Fitting a nanobody to a DUF2958 domain-containing protein

A surface that mixes charges, aromatic rings and exposed backbone poses an awkward chemical problem. Covering its greasy parts pays off, but every polar group buried along the way loses water and needs a new partner. The site considered here, on a DUF2958 domain-containing protein, spread that mixture across strands, helices and loops.

Target sequence: METFELASLLVRQGSEEWPVSFERARLFVIQQYGTFSWYIELDGMQQEALLRRFAESLDIDVSVQAVTVGGKSLSGDGFFHPNPQKRAAAVRGQGELGGYH

Starting nanobody: QWQLVESGGGLVQAGGSLRLSCTASGFTVSRNFMAWYRQTAGNEREWVAFILPGGFSNYAKSVKGRFTISRDNAKNTVYLQMNSLKPEDTAVYYCATDRGTGRSAGGALYWGQGTPVTVSS

A model of the two together, with the target as the first chain:
């Protein structure tokens, strides 16, 4: 499992776009048993309205653009899973992670 | 048609254990993201645990070390083993999955009807 600390994260859905405000964000890459998976953990999010939007919707499909603390650009599609009471969320990545090499 | 049916909830004393089950129909649990959510009265649903295709699992901080997500592929069923239960774990527990690809097909969250869990002090 490989972990990237994120400096920035942009979340998009349709024509809407949110730069995410967080205390800590990490992107994990898991390659086990012939599978490739990735996900993002978000902690200390300050955007209550964004968290509530996804908590009140069945439409959780998003795309993301991330920049790691080391300056690497990573992008992909996924699903936004919010925890509003904890000011946290997980993005479950679907498919490829652009820029991962 | 995709369906998720949760079972196994009930009343338990603090410190006790329960195992929740979620049986899926219309899709294969082993090839999909599967998650447990819970909802307490007056609050939004919150994420508890997930399991990825390939078997990697993770947990919300409040349940890590106490809860275990697993699956039985032959029964097309996902489990949540809940140990060392606390009154704050009282909630309706929902099994969930996500489906779709990025921006193209309108990916969706699917939920079951939920199974209530009450933890008494």
């Amino acid at each position: 499992m490989e972990t990237f600390e994120l400096a920035s994260l942009l979340v998009r859905q349709g024509s809407e776009e949110w730069p995410v405000s967080f205390e800590r964000a990490r992107l994990f890459v898991i390659q086990q048993y012939g599978t490739f998976s990735w996900y993002i953990e978000l902690d200390g999010m300050q955007q209550e309205a964004l968290l509530r939007r996804f908590a009140e919707s069945l439409d959780i499909d998003v795309s993301v653009q991330a920049v790691t603390v080391g300056g690497k650009s990573l992008s992909g599609d996924g699903f936004f899973h919010p925890n509003p009471q904890k000011r946290a969320a997980a993005v479950r990545g679907q498919g490829e992670l652009g820029g991962y090499h | 048609q995709w369906q998720l049916v949760e079972s196994g909830g009930g009343l338990v004393q603090a410190g006790g254990s329960l195992r929740l089950s979620c049986t899926a129909s219309g899709f294969t649990v082993s090839r999909n993201f599967m998650a447990w959510y819970r909802q307490t009265a007056g609050n939004e649903r919150e994420w508890v645990a997930f399991i990825l295709p390939g078997g990697f699992s993770n947990y919300a901080k409040s349940v890590k070390g106490r809860f275990t997500i697993s699956r039985d592929n032959a029964k097309n069923t996902v489990y949540l083993q809940m140990n060392s239960l606390k009154p704050e774990d009282t909630a309706v527990y929902y099994c969930a999955t996500d489906r779709g690809t990025g921006r193209s097909a309108g990916g969706a969250l699917y939920w079951g009807q939920g199974t209530p869990v009450t933890v008494s002090s």

All structures and outcomes below came from a structure prediction model rather than measurement, and real binding may differ. Residues are numbered sequentially along each chain, without an antibody scheme. Every swap was made in the binder and compared with the running best, initially the starting design. Its interface centered on target Arg92: binder Phe33 in CDR1 and Leu52 in CDR2 rested against it, and Asp98 in CDR3 formed a salt bridge with it.

Trial 1, p.Gly54Leu in CDR2, was computed to be unfavorable. The glycine had no steady target contact, and with leucine the complex could not be placed reliably. Lost contacts did not explain this, though the loop may have needed glycine's small size or flexibility.

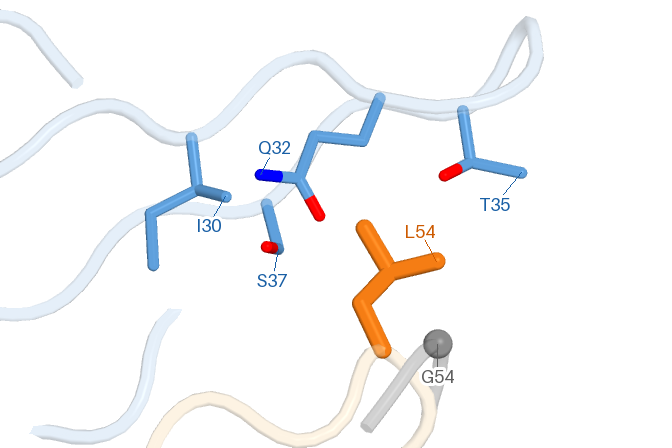
The p.Gly54Leu swap near target Ile30, Gln32, Thr35 and Ser37, with the old side chain gray, the new one orange and target residues blue. Only one of the repeated predictions is pictured each time, with dashes for its possible hydrogen bonds; the text goes by what most predictions agree on, which may be fewer bonds.

In trial 2, p.Asp98Phe came out behind in the prediction. A phenyl ring cannot replace the aspartate's salt bridge to target Arg92, which probably explained why no convincing pose remained.

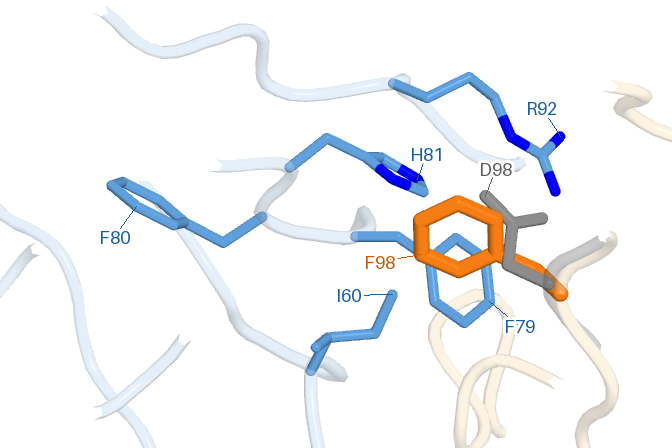
The p.Asp98Phe variant laid onto the earlier pose, with target Phe79, His81 and Arg92.

Trial 3 made p.Arg99Lys in CDR3 and came out about level. The arginine had no steady partner, while the lysine, carrying the same charge, leaned on target Thr35 in a shifted pose. That contact brought no clear advantage, and the swap was not kept.

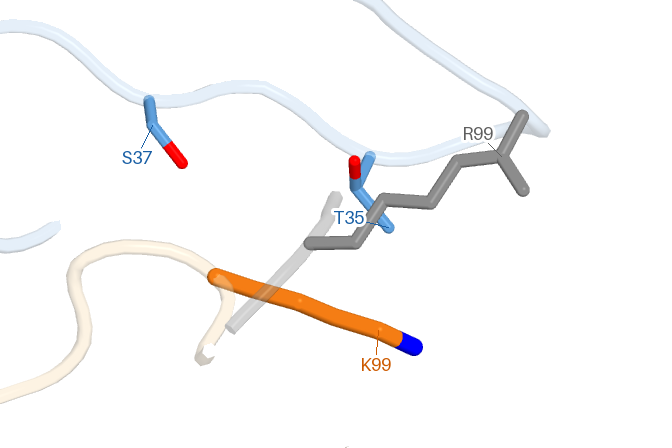
The p.Arg99Lys swap near target Thr35 and Ser37, with the old binder laid onto the new pose.

The calculation's verdict on trial 4, p.Gly106Pro in CDR3, was roughly neutral. The pose shifted, but neither residue held a target contact, and the loop apparently tolerated proline's stiffness.

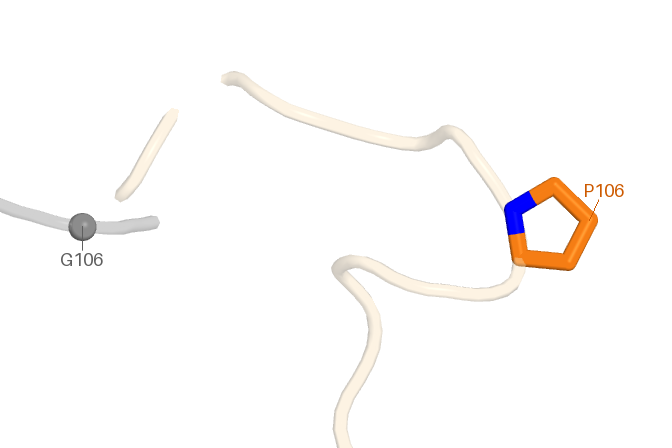
The p.Gly106Pro swap, with the old binder laid onto the new pose and no target residue nearby.

In trial 5, p.Phe33Arg was strongly disfavored by the calculation. The ring had lain against target Arg92, and the variant found no dependable placement. Setting one positive side chain beside another was a likely cause.

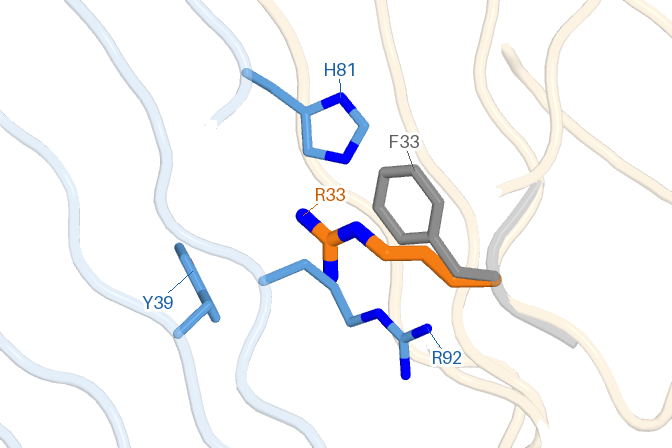
The p.Phe33Arg variant laid onto the earlier pose, with target Tyr39, His81 and Arg92.

Trial 6 combined p.Leu52Lys with p.Arg103Gly and came out far behind. The leucine had covered target Arg92, while the CDR3 arginine had only grazed target Asp61. No reliable pose survived. Repulsion between the lysine and Arg92 was plausible, but neither swap was tested alone.

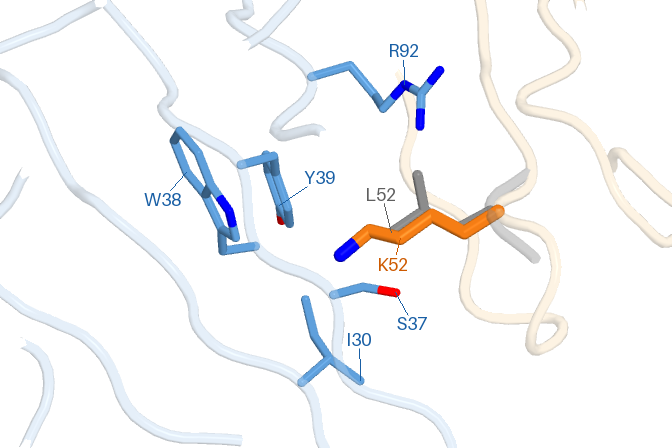
The p.Leu52Lys swap laid onto the earlier pose, with target Ile30, Tyr39 and Arg92.

Pairing p.Phe33Glu with p.Gly100Ala in trial 7 left the prediction essentially unchanged. In a shifted pose, the glutamate formed a salt bridge with target Arg92 and both touched and hydrogen-bonded to target Tyr39. Binder Asn58 gained a hydrogen bond to target His81, while CDR3 position 100 lost its faint contact with target Phe79 and Gln94. Charge pairing may have compensated for the missing ring, but the start remained the running best.

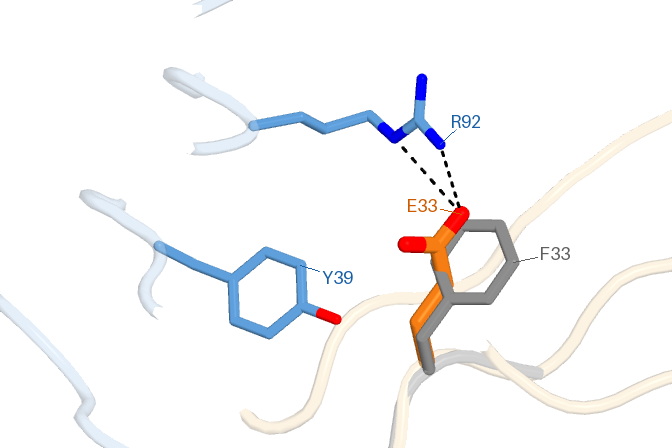
The p.Phe33Glu swap near target Tyr39 and Arg92, with the old binder laid onto the new pose.

Trial 8, p.Ala105Gly with p.Ala108Thr in CDR3, was favored by the calculation. Neither alanine had a steady contact, nor did the new glycine. The threonine, however, paired backbone to backbone with target Leu58, hydrogen-bonded to the backbone of target Leu58, Ile60 and Asp61, and met the Asp61 side chain through packing and a hydrogen bond. A small hydroxyl-bearing residue seemed well suited to this loop's exposed peptide groups.

As the pose shifted, binder framework residues Glu44, Glu46 and Trp47 settled against target Arg52, Asn83 and His81, respectively. The contacts pointed toward the threonine, but the credit belonged to the pair, and both were carried into the new running best.

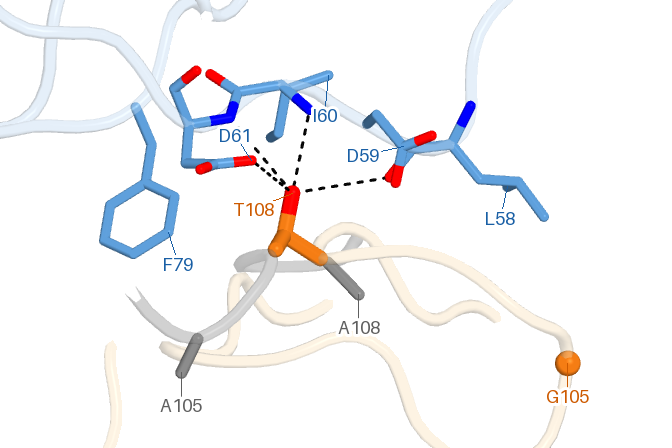
The p.Ala108Thr and p.Ala105Gly swaps, with target Leu58, Ile60, Asp61 and Phe79.

In trial 9, p.Asp98Tyr was computed to be highly unfavorable. The aspartate now lay against target Phe79 and His81, hydrogen-bonding to the histidine while still pairing with Arg92. Tyrosine gave no trustworthy pose, suggesting, as phenylalanine had, that a large neutral ring could not do this carboxylate's job.

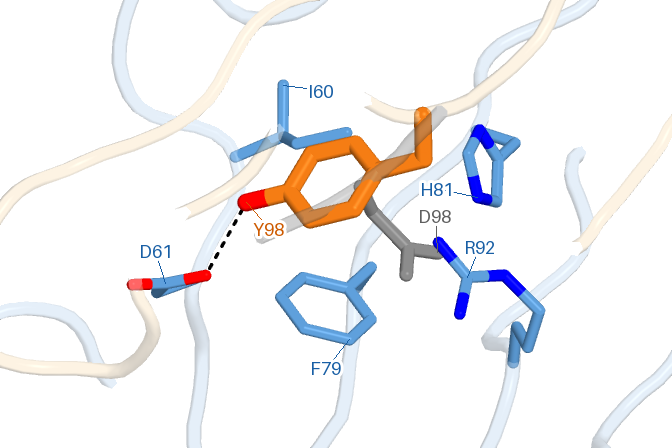
The p.Asp98Tyr swap beside target Phe79, His81 and Arg92.

Trial 10, p.Phe33His, fell far behind in the prediction. Phenylalanine had contacted target His81 and Arg92, and histidine left the placement uncertain. Its ring perhaps offered too little nonpolar surface, with no negative charge in return.

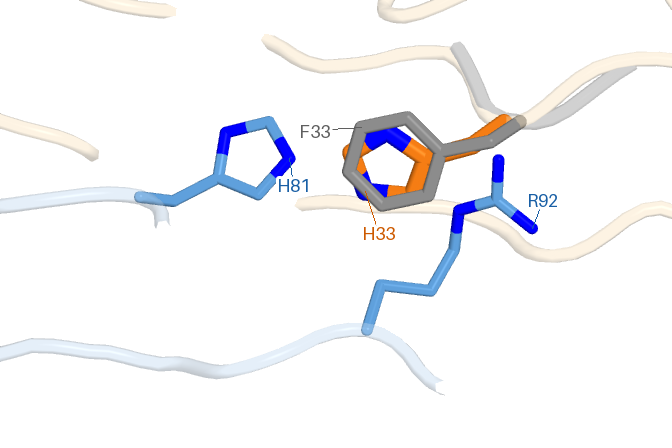
The p.Phe33His swap beside target His81 and Arg92.

Together, p.Phe33Asn and p.Asn58Asp were heavily disfavored in trial 11. They removed the ring beside target His81 and Arg92 and altered a CDR2 residue that had hydrogen-bonded to target Tyr39 and Glu41. No credible pose emerged, and this trial alone could not divide the blame.

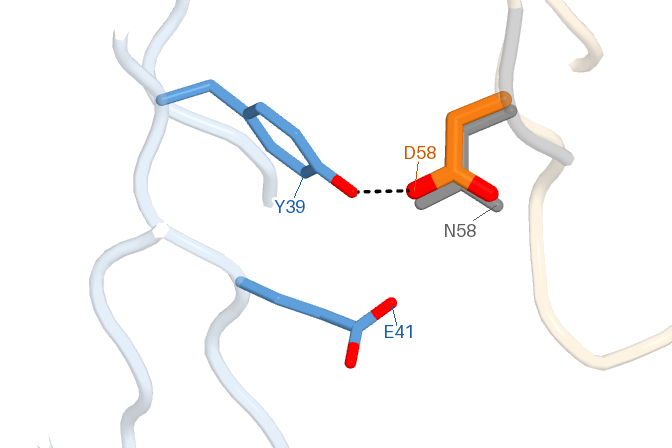
The p.Asn58Asp swap beside target Tyr39 and Glu41.

Trial 12 joined p.Thr108Pro to p.Leu109Asp and was computed to be unfavorable. Like the threonine, binder Leu109 had shared a backbone hydrogen bond with target Leu58, and it had also nestled against target Leu58 and Ile60. The binder took a different pose in which neither new residue held a contact. Proline lacks both a hydroxyl and a backbone NH, and aspartate suits greasy neighbors poorly, so either could have contributed.

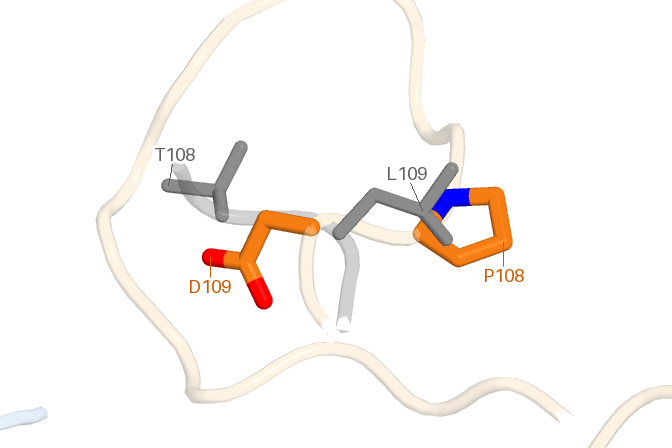
The p.Thr108Pro and p.Leu109Asp swaps, with the old binder laid onto the new pose and no target residue nearby.

In trial 13, p.Thr108Ala with p.Leu109Asp came out behind. Both positions again let go of the target loop in a different pose, so the loss did not require proline's unusual backbone.

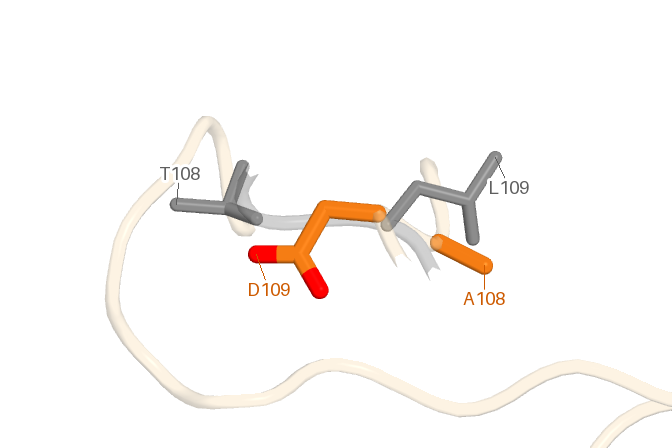
The p.Thr108Ala and p.Leu109Asp swaps, with the old binder laid onto the new pose and no target residue nearby.

Trial 14, p.Arg99Lys with p.Leu109Asp, was disfavored by the calculation. The pose changed, position 99 lost a glancing contact with target Phe79, and position 109 lost target Leu58 and Ile60. As the swap shared by three similar results, binder Asp109 was the likeliest cause, although it was never isolated.

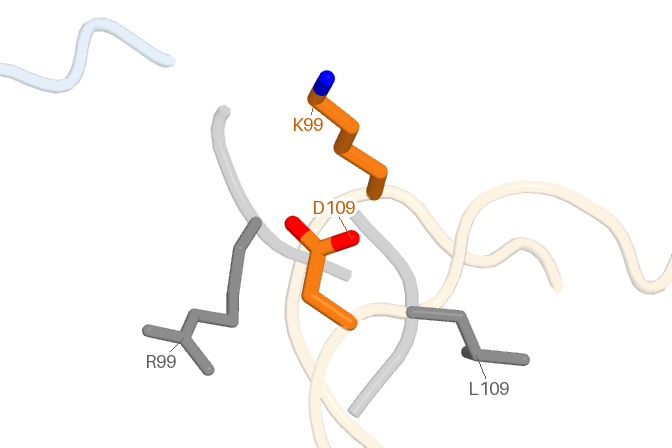
The p.Leu109Asp and p.Arg99Lys swaps, with the old binder laid onto the new pose and no target residue nearby.

With p.Gly54Leu and p.Thr108Tyr, trial 15 came out far behind. The glycine had only brushed target Tyr33 and Thr35, whereas leucine pressed against target Gln32 and Thr35. The new tyrosine touched target Leu58 but made none of threonine's hydrogen bonds, and binder Lys61 lost its salt bridge to target Asp43. Added packing apparently could not repay those polar losses.

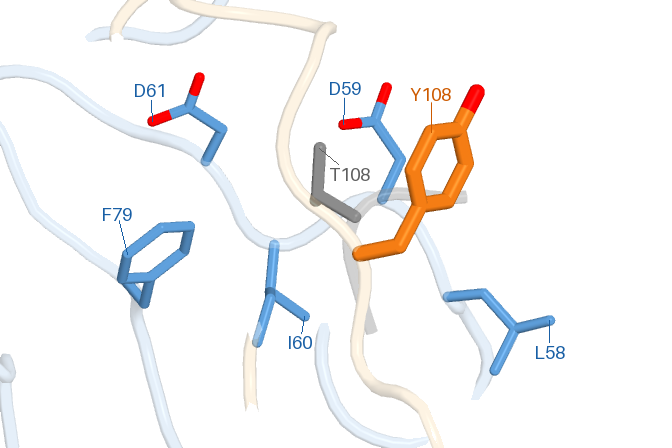
The p.Thr108Tyr swap beside target Leu58, Ile60, Asp61 and Phe79.

In trial 16, p.Gly54Asp with p.Thr108Val was computed to be very unfavorable. The aspartate gained hydrogen bonds to target Thr35 and Ser37, and the backbone of binder Gly100 gained one to target Gln94, yet valine merely skimmed target Leu58. Valine resembles threonine with a methyl in place of the hydroxyl, hinting that the hydroxyl mattered, though a cost at position 54 could not be excluded.

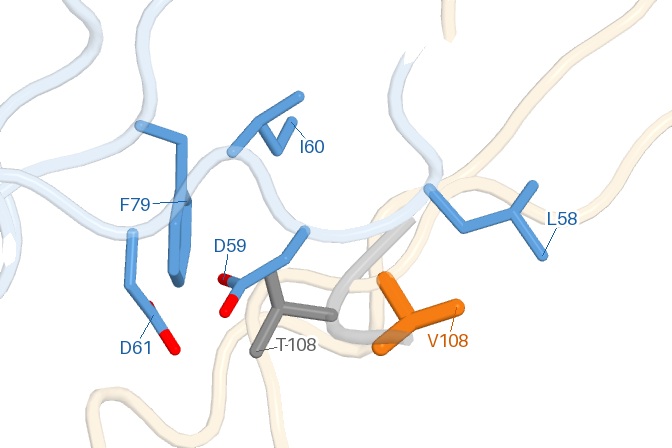
The p.Thr108Val swap beside target Leu58, Ile60, Asp61 and Phe79.

Trial 17 made p.Asn58Asp alone and came out far ahead, becoming the running best. Aspartate kept the hydrogen bond to target Tyr39 but lost the one to target Glu41, now a nearby like charge. Binder Glu44 also left target Arg52, and binder Trp47 lost a backbone hydrogen bond with target Pro82. These contacts did not explain the gain. The result did implicate p.Phe33Asn in trial 11.

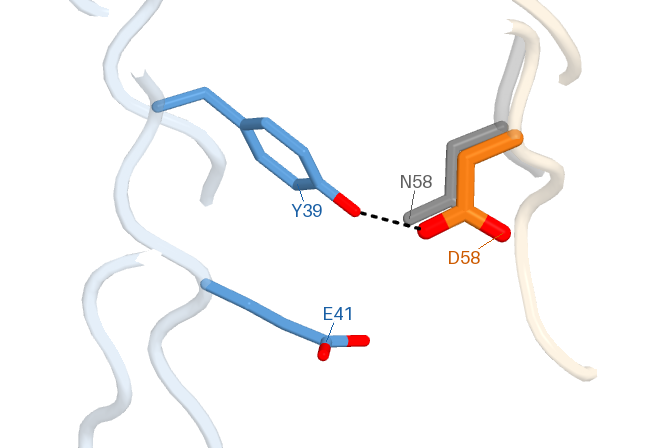
The p.Asn58Asp swap beside target Tyr39 and Glu41.

In trial 18, p.Phe33Asp with p.Leu109Phe was strongly disfavored. In a different pose, aspartate traded the ring's packing against target His81 and Arg92 for an Arg92 salt bridge and contact with target Tyr39. Position 109 left target Leu58 and Ile60 for Thr35. The new charge pair apparently fell short of offsetting the combined losses.

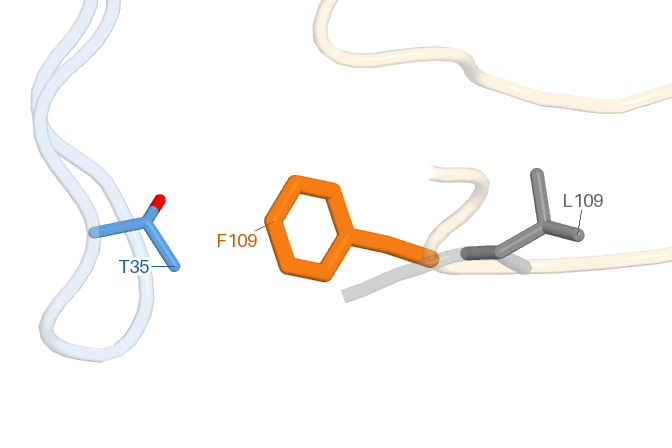
The p.Leu109Phe swap near target Thr35, with the old binder laid onto the new pose.

Trial 19, p.Leu109His, landed far behind in the prediction. Histidine kept contact with target Ile60 and added packing and a hydrogen bond with target His81, but gave up target Leu58. Although the backbone of binder Gly107 gained a hydrogen bond to target Asp61, binder Thr108 lost its backbone pairing with Leu58 and its bonds to the Ile60 and Asp61 backbone. Leucine therefore seemed to help hold its neighbor in register.

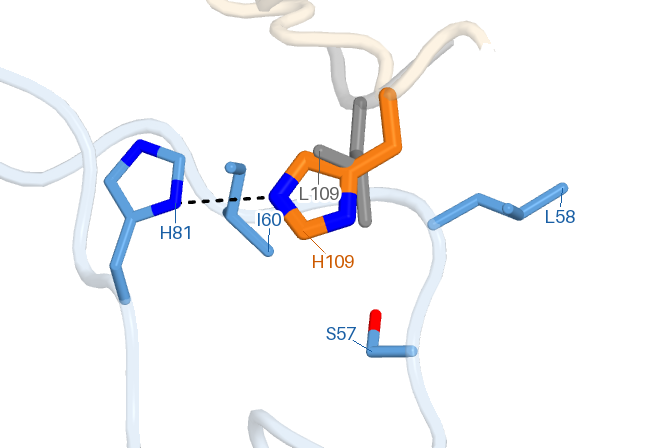
The p.Leu109His swap beside target Ser57, Leu58, Ile60 and His81.

The best design overall came from trial 17 and carried p.Asn58Asp, p.Ala105Gly and p.Ala108Thr. It was computed to be far more favorable than the start, with a confidently predicted interface.

Final nanobody: QWQLVESGGGLVQAGGSLRLSCTASGFTVSRNFMAWYRQTAGNEREWVAFILPGGFSDYAKSVKGRFTISRDNAKNTVYLQMNSLKPEDTAVYYCATDRGTGRSGGGTLYWGQGTPVTVSS

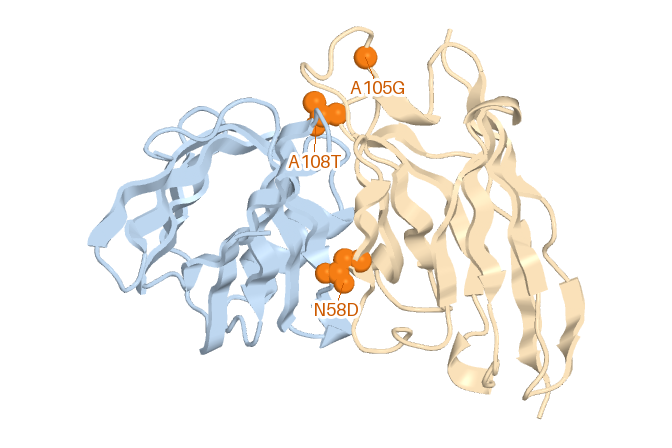
The final complex, with the target pale blue, the binder pale orange and side chains that differ from the start as orange spheres.

Against this target, the predictions favored a binder that surrounded target Arg92 with nonpolar Phe33 and Leu52 and a compact acid, Asp98, which also engaged target His81. Along the target loop from Leu58 to Asp61, they favored a small hydrogen-bonding threonine at binder position 108 followed by an aliphatic leucine at 109. Beside target Tyr39, which the binder's Phe50 and Phe56 covered, they preferred aspartate to asparagine at binder position 58. The framework completed the modelled interface, with binder Tyr37 and Trp47 meeting target His81 and binder Glu46 pairing with target Lys86.

The calculation argued against aromatic rings at binder position 98, leucine at 54, and arginine, histidine or asparagine at 33, where even glutamate only broke even as part of a pair. Every variant that replaced Thr108 or Leu109 fell behind, including those that gained contacts elsewhere, so the predictions favored keeping that backbone pairing intact.